The target is a tetracyclin repressor-like C-terminal domain-containing protein from Acinetobacter.

Target sequence: MKKIDLTNFEGTADRLGEQVFKQLIAPMLDEMKSQNPDSAKLFAFSILWLGLASYANQFEPEGAKKSINFTVDKFMSAFDEFNKRPS

Starting minibinder sequence: MSEEVKERLRRLHRALGMSDEDIEEGIRDGDEFFKRVIRLARRIIARYAAEGEDVEALEAFLDYLMSPNGAFNFLAGFITVRNWLKAKAEGRQ

Structure prediction before any mutation:
Amino acid sequence: MKKIDLTNFEGTADRLGEQVFKQLIAPMLDEMKSQNPDSAKLFAFSILWLGLASYANQFEPEGAKKSINFTVDKFMSAFDEFNKRPS
Amino acid sequence: MSEEVKERLRRLHRALGMSDEDIEEGIRDGDEFFKRVIRLARRIIARYAAEGEDVEALEAFLDYLMSPNGAFNFLAGFITVRNWLKAKAEGRQ
Repeated sequence: MKKIDLTNFEGTADRLGEQVFKQLIAPMLDEMKSQNPDSAKLFAFSILWLGLASYANQFEPEGAKKSINFTVDKFMSAFDEFNKRPS
Repeated sequence: MSEEVKERLRRLHRALGMSDEDIEEGIRDGDEFFKRVIRLARRIIARYAAEGEDVEALEAFLDYLMSPNGAFNFLAGFITVRNWLKAKAEGRQ
């Protein structure tokens, strides 16, 4: 019923994103993992796609592609470095 | 879901190289999955609201997700990863 008014919004975008993730997305992921782990993968990727689409639509297509590919490369480099830690 | 959302999904996934059969199966399964997602989200939001939490941001996200653009983007991701997982399971990688 009530719509967020983005022109008069008092919170920061990162705080609202944190609330949506912590209070809705993460519990939904946990519920799906407990019932069917494949459902959790499908849900997580669908949320990822929403973010990609929302981000990409703010740029010209060539700029969006470059920005997203750079970000994924950096993320995967960090992920690979984490997995090389001595234990 | 609306026929306009379905046609956008068909156009996207044809461009990504999916067969018409896989696209239609993905749309059918995606619609079913989407309904389950919305039901779960409503239950979680209702629980927080009953506990006195401010759920305005959660409701706004759900409203976006149910909009034509939200549904399209969610289902685009669902069908894409579903098709990839199906192909991997069938050895068609």

All structures here are computer models, and the binding outcomes are predicted from them, not measured.

Is A41→G, in the binder's second helix, a gain-of-affinity replacement?

Prediction: No, affinity is about the same as in the parent, the best design so far. The alanine packs against target M28, whereas glycine only grazes M28 and L24. Binder L58 picks up contact with target L24, which may offset the missing methyl group. The starting design remains the parent.

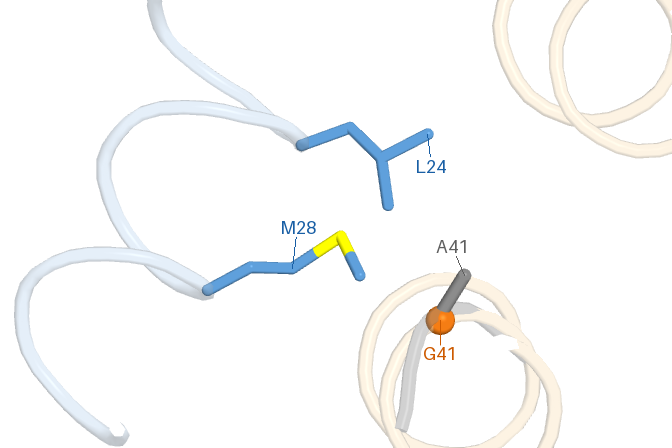
Binder A41→G beside target L24 and M28, with the old side chain in gray, the new in orange and target residues in blue. Only one of the repeated predictions is pictured each time, with dashes for its possible hydrogen bonds; the text counts only contacts that most of the models share.

Does A76→V, in the binder's fourth helix, help or hurt?

Prediction: Neither. Alanine and valine both rest against target W49, and elsewhere binder F33 gains contact with target L42. The tryptophan seems to accept a slightly larger hydrophobic neighbor without rewarding it, so A76 stays.

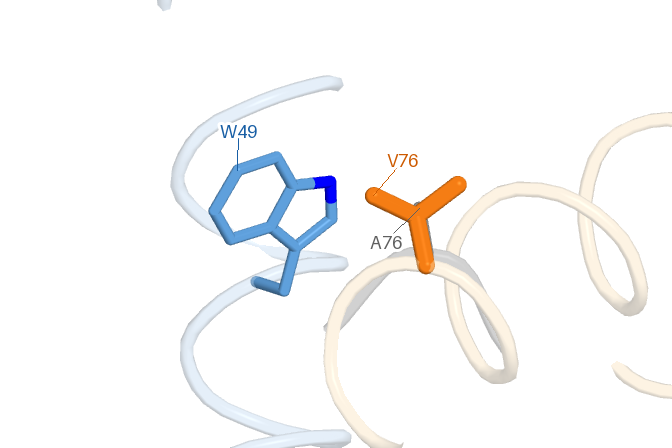
Binder A76→V beside target W49.

Does L65→Y, in the binder's third helix, compromise recognition of the target?

Prediction: Yes, recognition is compromised. The leucine only brushes target L50, and the tyrosine makes no lasting contact with the target. Losing so faint a contact hardly explains the decline, though the bulky ring may fit poorly within the binder. The replacement is dropped.

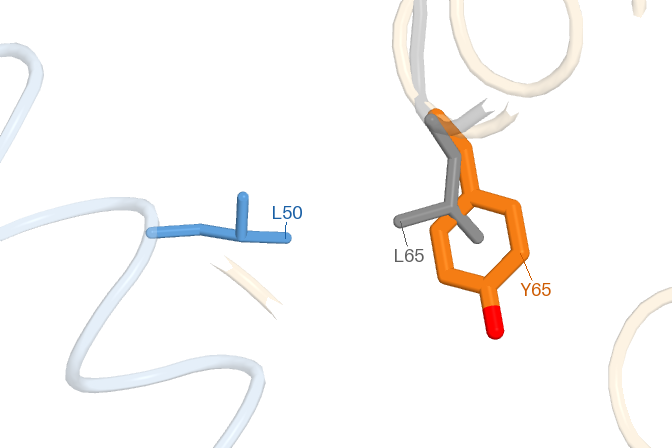
Binder L65→Y beside target L50.

Is F33→Y, in the binder's second helix, a gain-of-affinity replacement?

Prediction: No, affinity is essentially unchanged. The phenylalanine packs against target M32, S39 and F43. Tyrosine keeps M32 and hydrogen bonds to both the side chain and backbone of S39, but gives up F43. Binder N73 also gains contact with target W49. Trading hydrophobic packing for hydrogen bonds appears to come out even, and F33 stays.

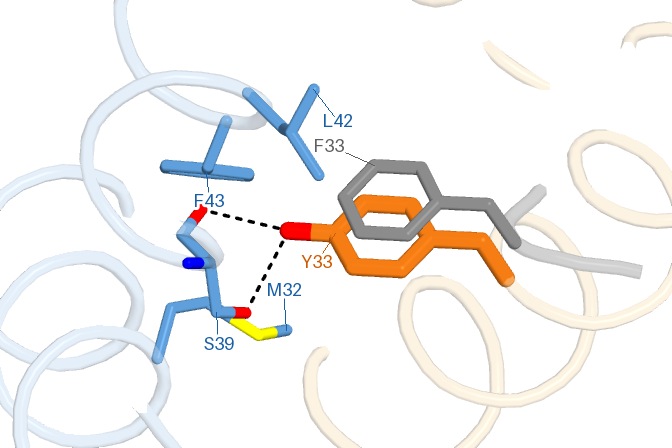
Binder F33→Y among target M32, S39, L42 and F43.

Does G77→I, in the binder's fourth helix, help or hurt?

Prediction: It hurts badly. The glycine lies just within reach of target F45, S46 and W49. With isoleucine, no reliable bound arrangement emerges, so there are no new contacts to read. The binder's helix probably passes too close to the target here to admit a branched side chain. G77 is retained.

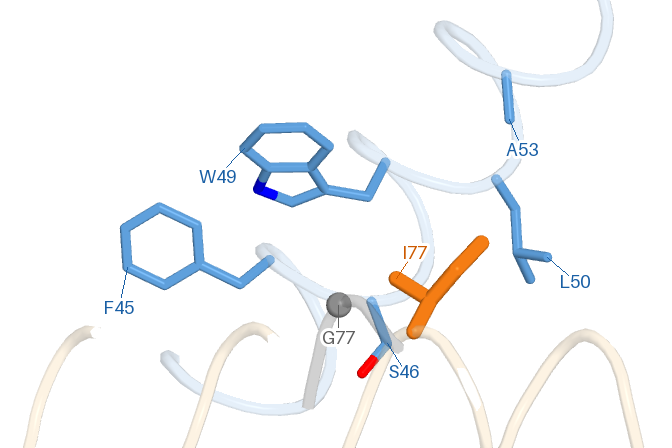
Binder G77→I with target F45, S46, W49, L50 and A53.

Does L40→V, in the binder's second helix, compromise recognition of the target?

Prediction: No, recognition is largely unaffected. Valine packs against target M28 and E31 just as leucine does, suggesting that the shorter hydrophobic side chain is enough. Binder V37 and L58 gain contact with target M32 and L24, respectively, while binder A60 loses target I4. The parent is unchanged.

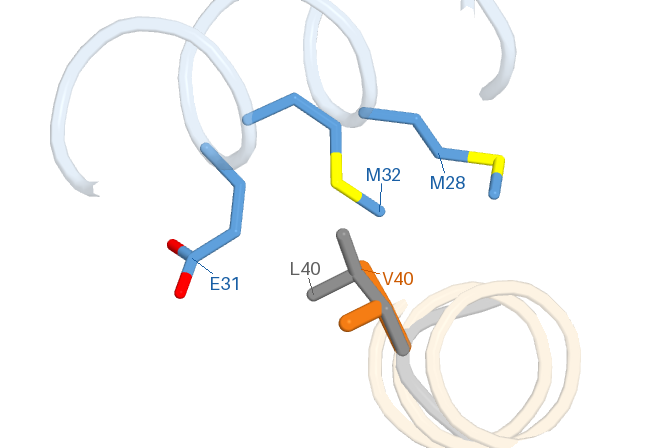
Binder L40→V near target M28, E31 and M32.

Is E56→K, in the binder's third helix, a gain-of-affinity replacement?

Prediction: No, affinity stays about level. The glutamate leans on I4 in a loop near the target's N-terminus, while the lysine finds no stable partner. Since the charge is reversed and the contact lost with little effect, this position probably contributes little. E56 stays.

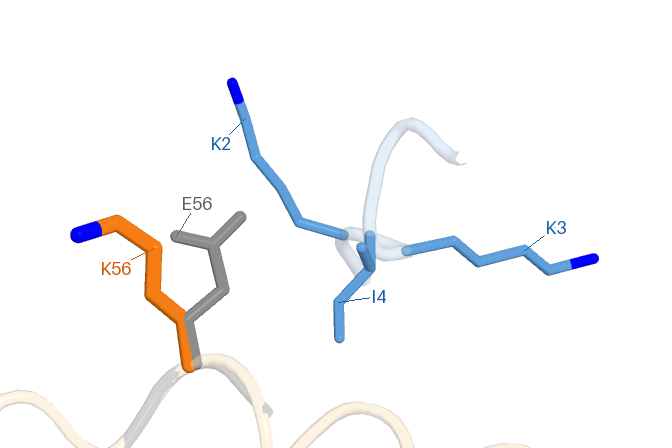
Binder E56→K near target K2, K3 and I4.

Does L65→T, in the binder's third helix, help or hurt?

Prediction: It helps. Threonine, like leucine, makes only glancing contact with target L50. The differences lie elsewhere: binder N73 now packs against target W49 and hydrogen bonds to it, while binder A60 loses target I4. A smaller residue at 65 may let the fourth helix settle more favorably, which would also fit the poorer result with tyrosine. This candidate becomes the parent.

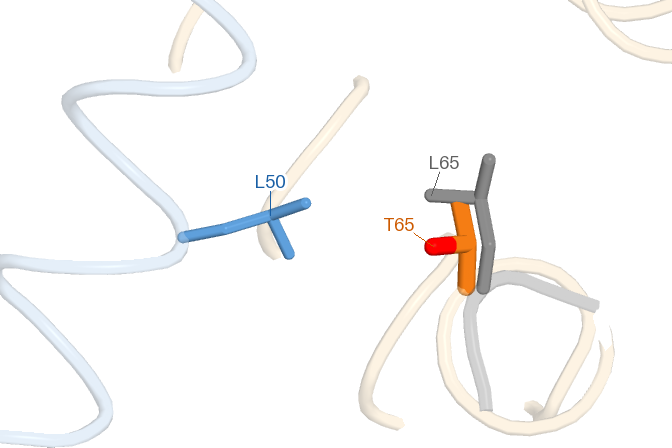
Binder L65→T beside target L50.

Does Y48→K, in the binder's second helix, compromise recognition of the target?

Prediction: No, recognition holds about steady. Lysine packs against target Q23 as tyrosine does, presumably through its long hydrocarbon stem, so a ring seems unnecessary. Binder I45 and L58 gain target L24, binder E56 gains target I4, and L58 loses target Q19. The parent keeps Y48.

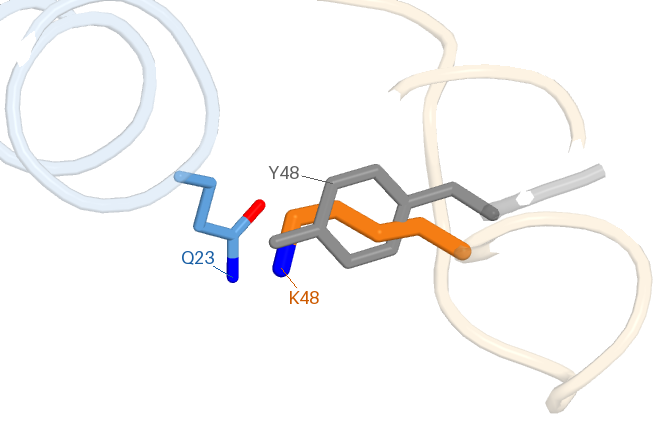
Binder Y48→K beside target Q23.

Is Y64→H, in the binder's third helix, a gain-of-affinity replacement?

Prediction: No, affinity hardly moves. The tyrosine skims target L50 and S54, and the smaller histidine has no persistent target contact. Binder F61 gains contact with target I25. The tyrosine's light touch appears dispensable, but the replacement offers no advantage and is not kept.

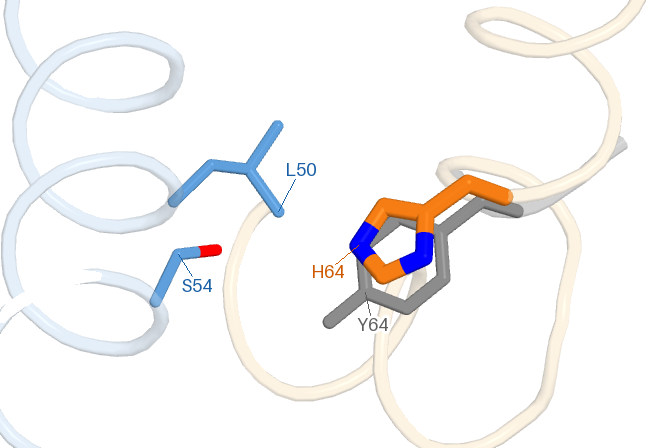
Binder Y64→H near target L50 and S54.

Does A76→F, in the binder's fourth helix, help or hurt?

Prediction: It hurts. Phenylalanine packs against target W49, as alanine does, but binder T80 loses its contact with that tryptophan and binder N73 loses target L50. Valine was tolerated here in the earlier parent, so the likely problem is size, with the ring crowding its neighbors away from the target. A76 stays.

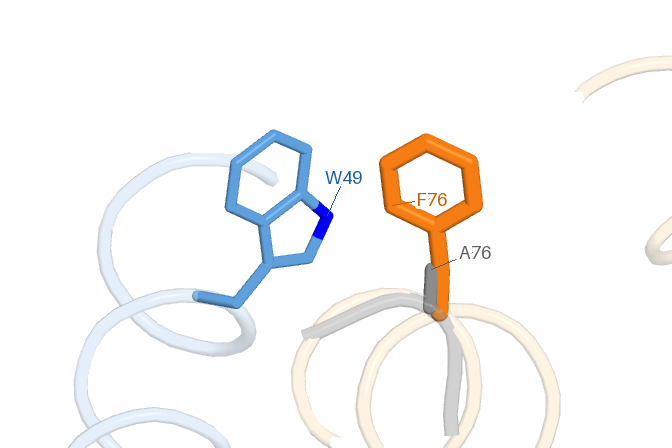
Binder A76→F beside target W49.

Does L40→V compromise recognition of the target now that the parent carries T65?

Prediction: No, recognition is again about the same. Valine keeps leucine's contacts with target M28 and E31 and adds M32. Binder R43 forms a salt bridge with target E31, and binder L58 and F61 gain target L24 and I25, respectively. These additions bring no clear predicted benefit, so L40 stays.

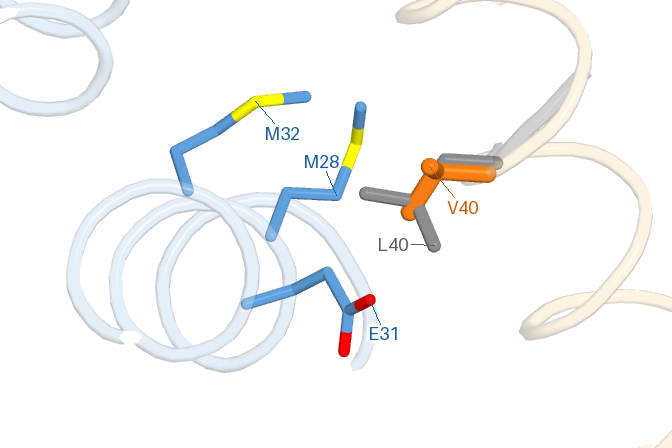
Binder L40→V in the T65 parent, near target M28, E31 and M32.

Is L58→T, in the binder's third helix, a gain-of-affinity replacement?

Prediction: No, affinity is much as before. Leucine packs against target Q19, V20 and Q23, whereas threonine packs against Q23 and L24 and hydrogen bonds to Q23. Binder E53 and the backbone of binder D54 also hydrogen bond to target Q23, and E53 forms a salt bridge with target K22. Meanwhile, binder A41 loses target M28 and binder I44 loses target L24. The polar gains seem to balance the hydrophobic losses, and the parent keeps L58.

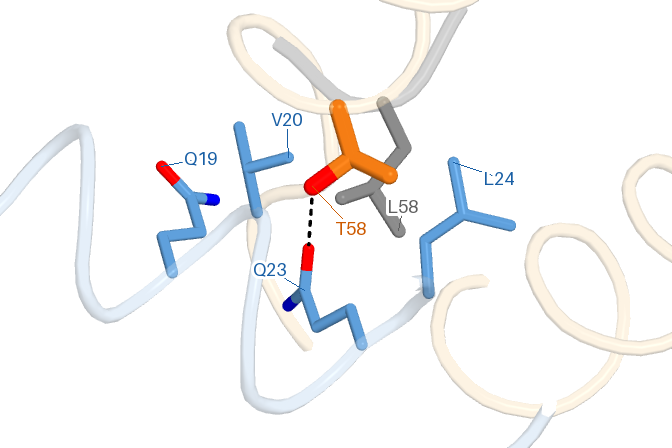
Binder L58→T among target Q19, V20, Q23 and L24.

Does K88→Q, in the binder's fourth helix, help or hurt?

Prediction: Neither. The lysine has no sustained contact with the target, and the same is true of glutamine. Removing a positive charge outside the interface apparently matters little, and K88 stays.

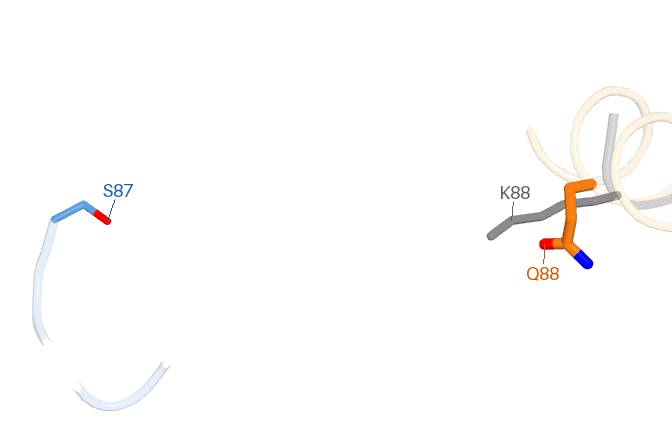
Binder K88→Q with target S87.

Does V81→A, in the binder's fourth helix, compromise recognition of the target?

Prediction: No, recognition improves. Valine packs against target L42 and F45, while alanine keeps only F45. However, binder L85 now reaches target L42, and binder T80 gains contact with target F45. Trimming the side chain may let the helix lie closer, and alanine also favors helix formation more than valine does. This candidate, carrying T65 and A81, becomes the parent.

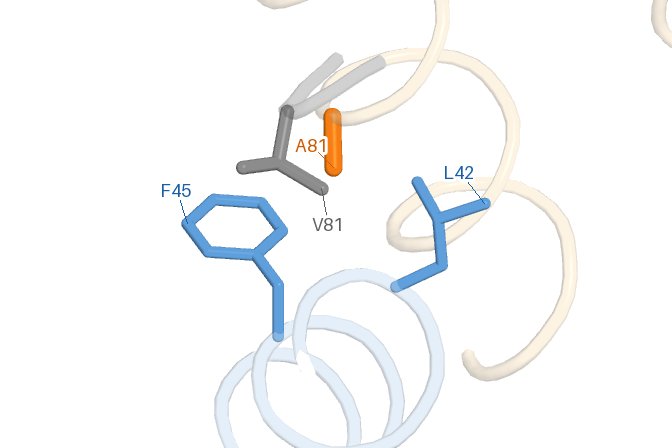
Binder V81→A beside target L42 and F45.

Is A81→F, at that same binder position, a gain-of-affinity replacement?

Prediction: No, it reduces affinity. Phenylalanine extends alanine's contact with target F45 to K41 and L42. Binder F61 and Y64 also gain target L50, and binder F74 shifts from target L50 to I47. Yet the hydrogen bond between binder N73 and target W49 is lost. The ring probably props the helix out of its preferred position, consistent with alanine outperforming valine here. A81 stays.

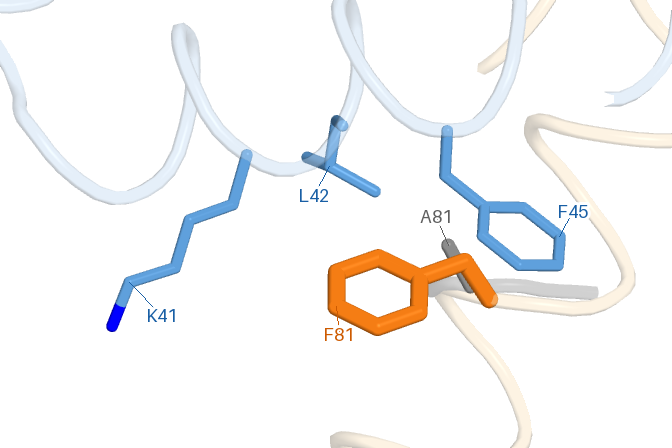
Binder A81→F among target K41, L42 and F45.

The best design overall combines L65→T and V81→A. It is predicted to bind better than the starting design, and its interface is modeled with confidence.

Final sequence: MSEEVKERLRRLHRALGMSDEDIEEGIRDGDEFFKRVIRLARRIIARYAAEGEDVEALEAFLDYTMSPNGAFNFLAGFITARNWLKAKAEGRQ

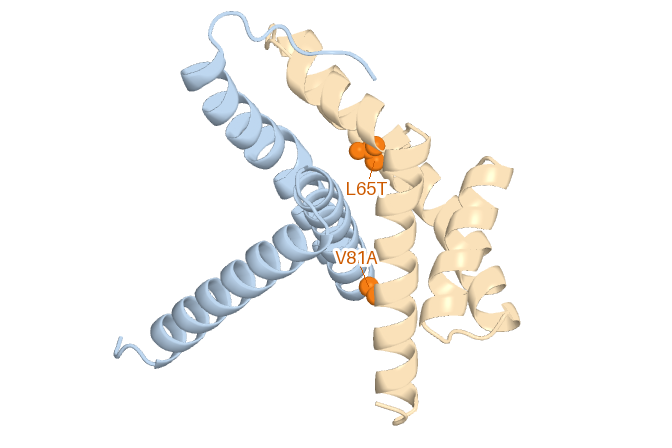
The final complex, with the target in pale blue, the binder in pale orange and the side chains that differ from the start as orange spheres.

The predictions favor a binder that covers a largely hydrophobic, helical surface of this target. From the binder's second helix, F33, V37, L40, A41 and I44 together cover target L24, P27, M28, M32 and F43. From the third, L58 and F61 cover target V20, L24 and I25. Nonpolar side chains suit these positions, with some latitude: tyrosine at 33, valine at 40, glycine at 41 and threonine at 58 are each tolerated. At the polar edge, binder Y48 rests on target Q23, where lysine also serves, and the backbone of binder D54 hydrogen bonds to target Q19.

The binder's fourth helix appears more demanding. Its aromatic F74 packs against target F43, S46 and L50, its F78 and L85 meet target L42, and its polar N73 hydrogen bonds to target W49. Facing target F45 and W49, alongside binder T80, the models favor small residues: alanine or valine at 76, glycine at 77 and alanine at 81. They also favor threonine at binder position 65, at the fringe of the interface.

The predictions argue against bulk at those binder positions, namely tyrosine at 65, phenylalanine at 76 or 81, and above all isoleucine at 77. The replacements tried at binder 56, 64 and 88 make little difference, and added polar contacts with target K22, Q23, E31 or S39 bring no clear predicted gain.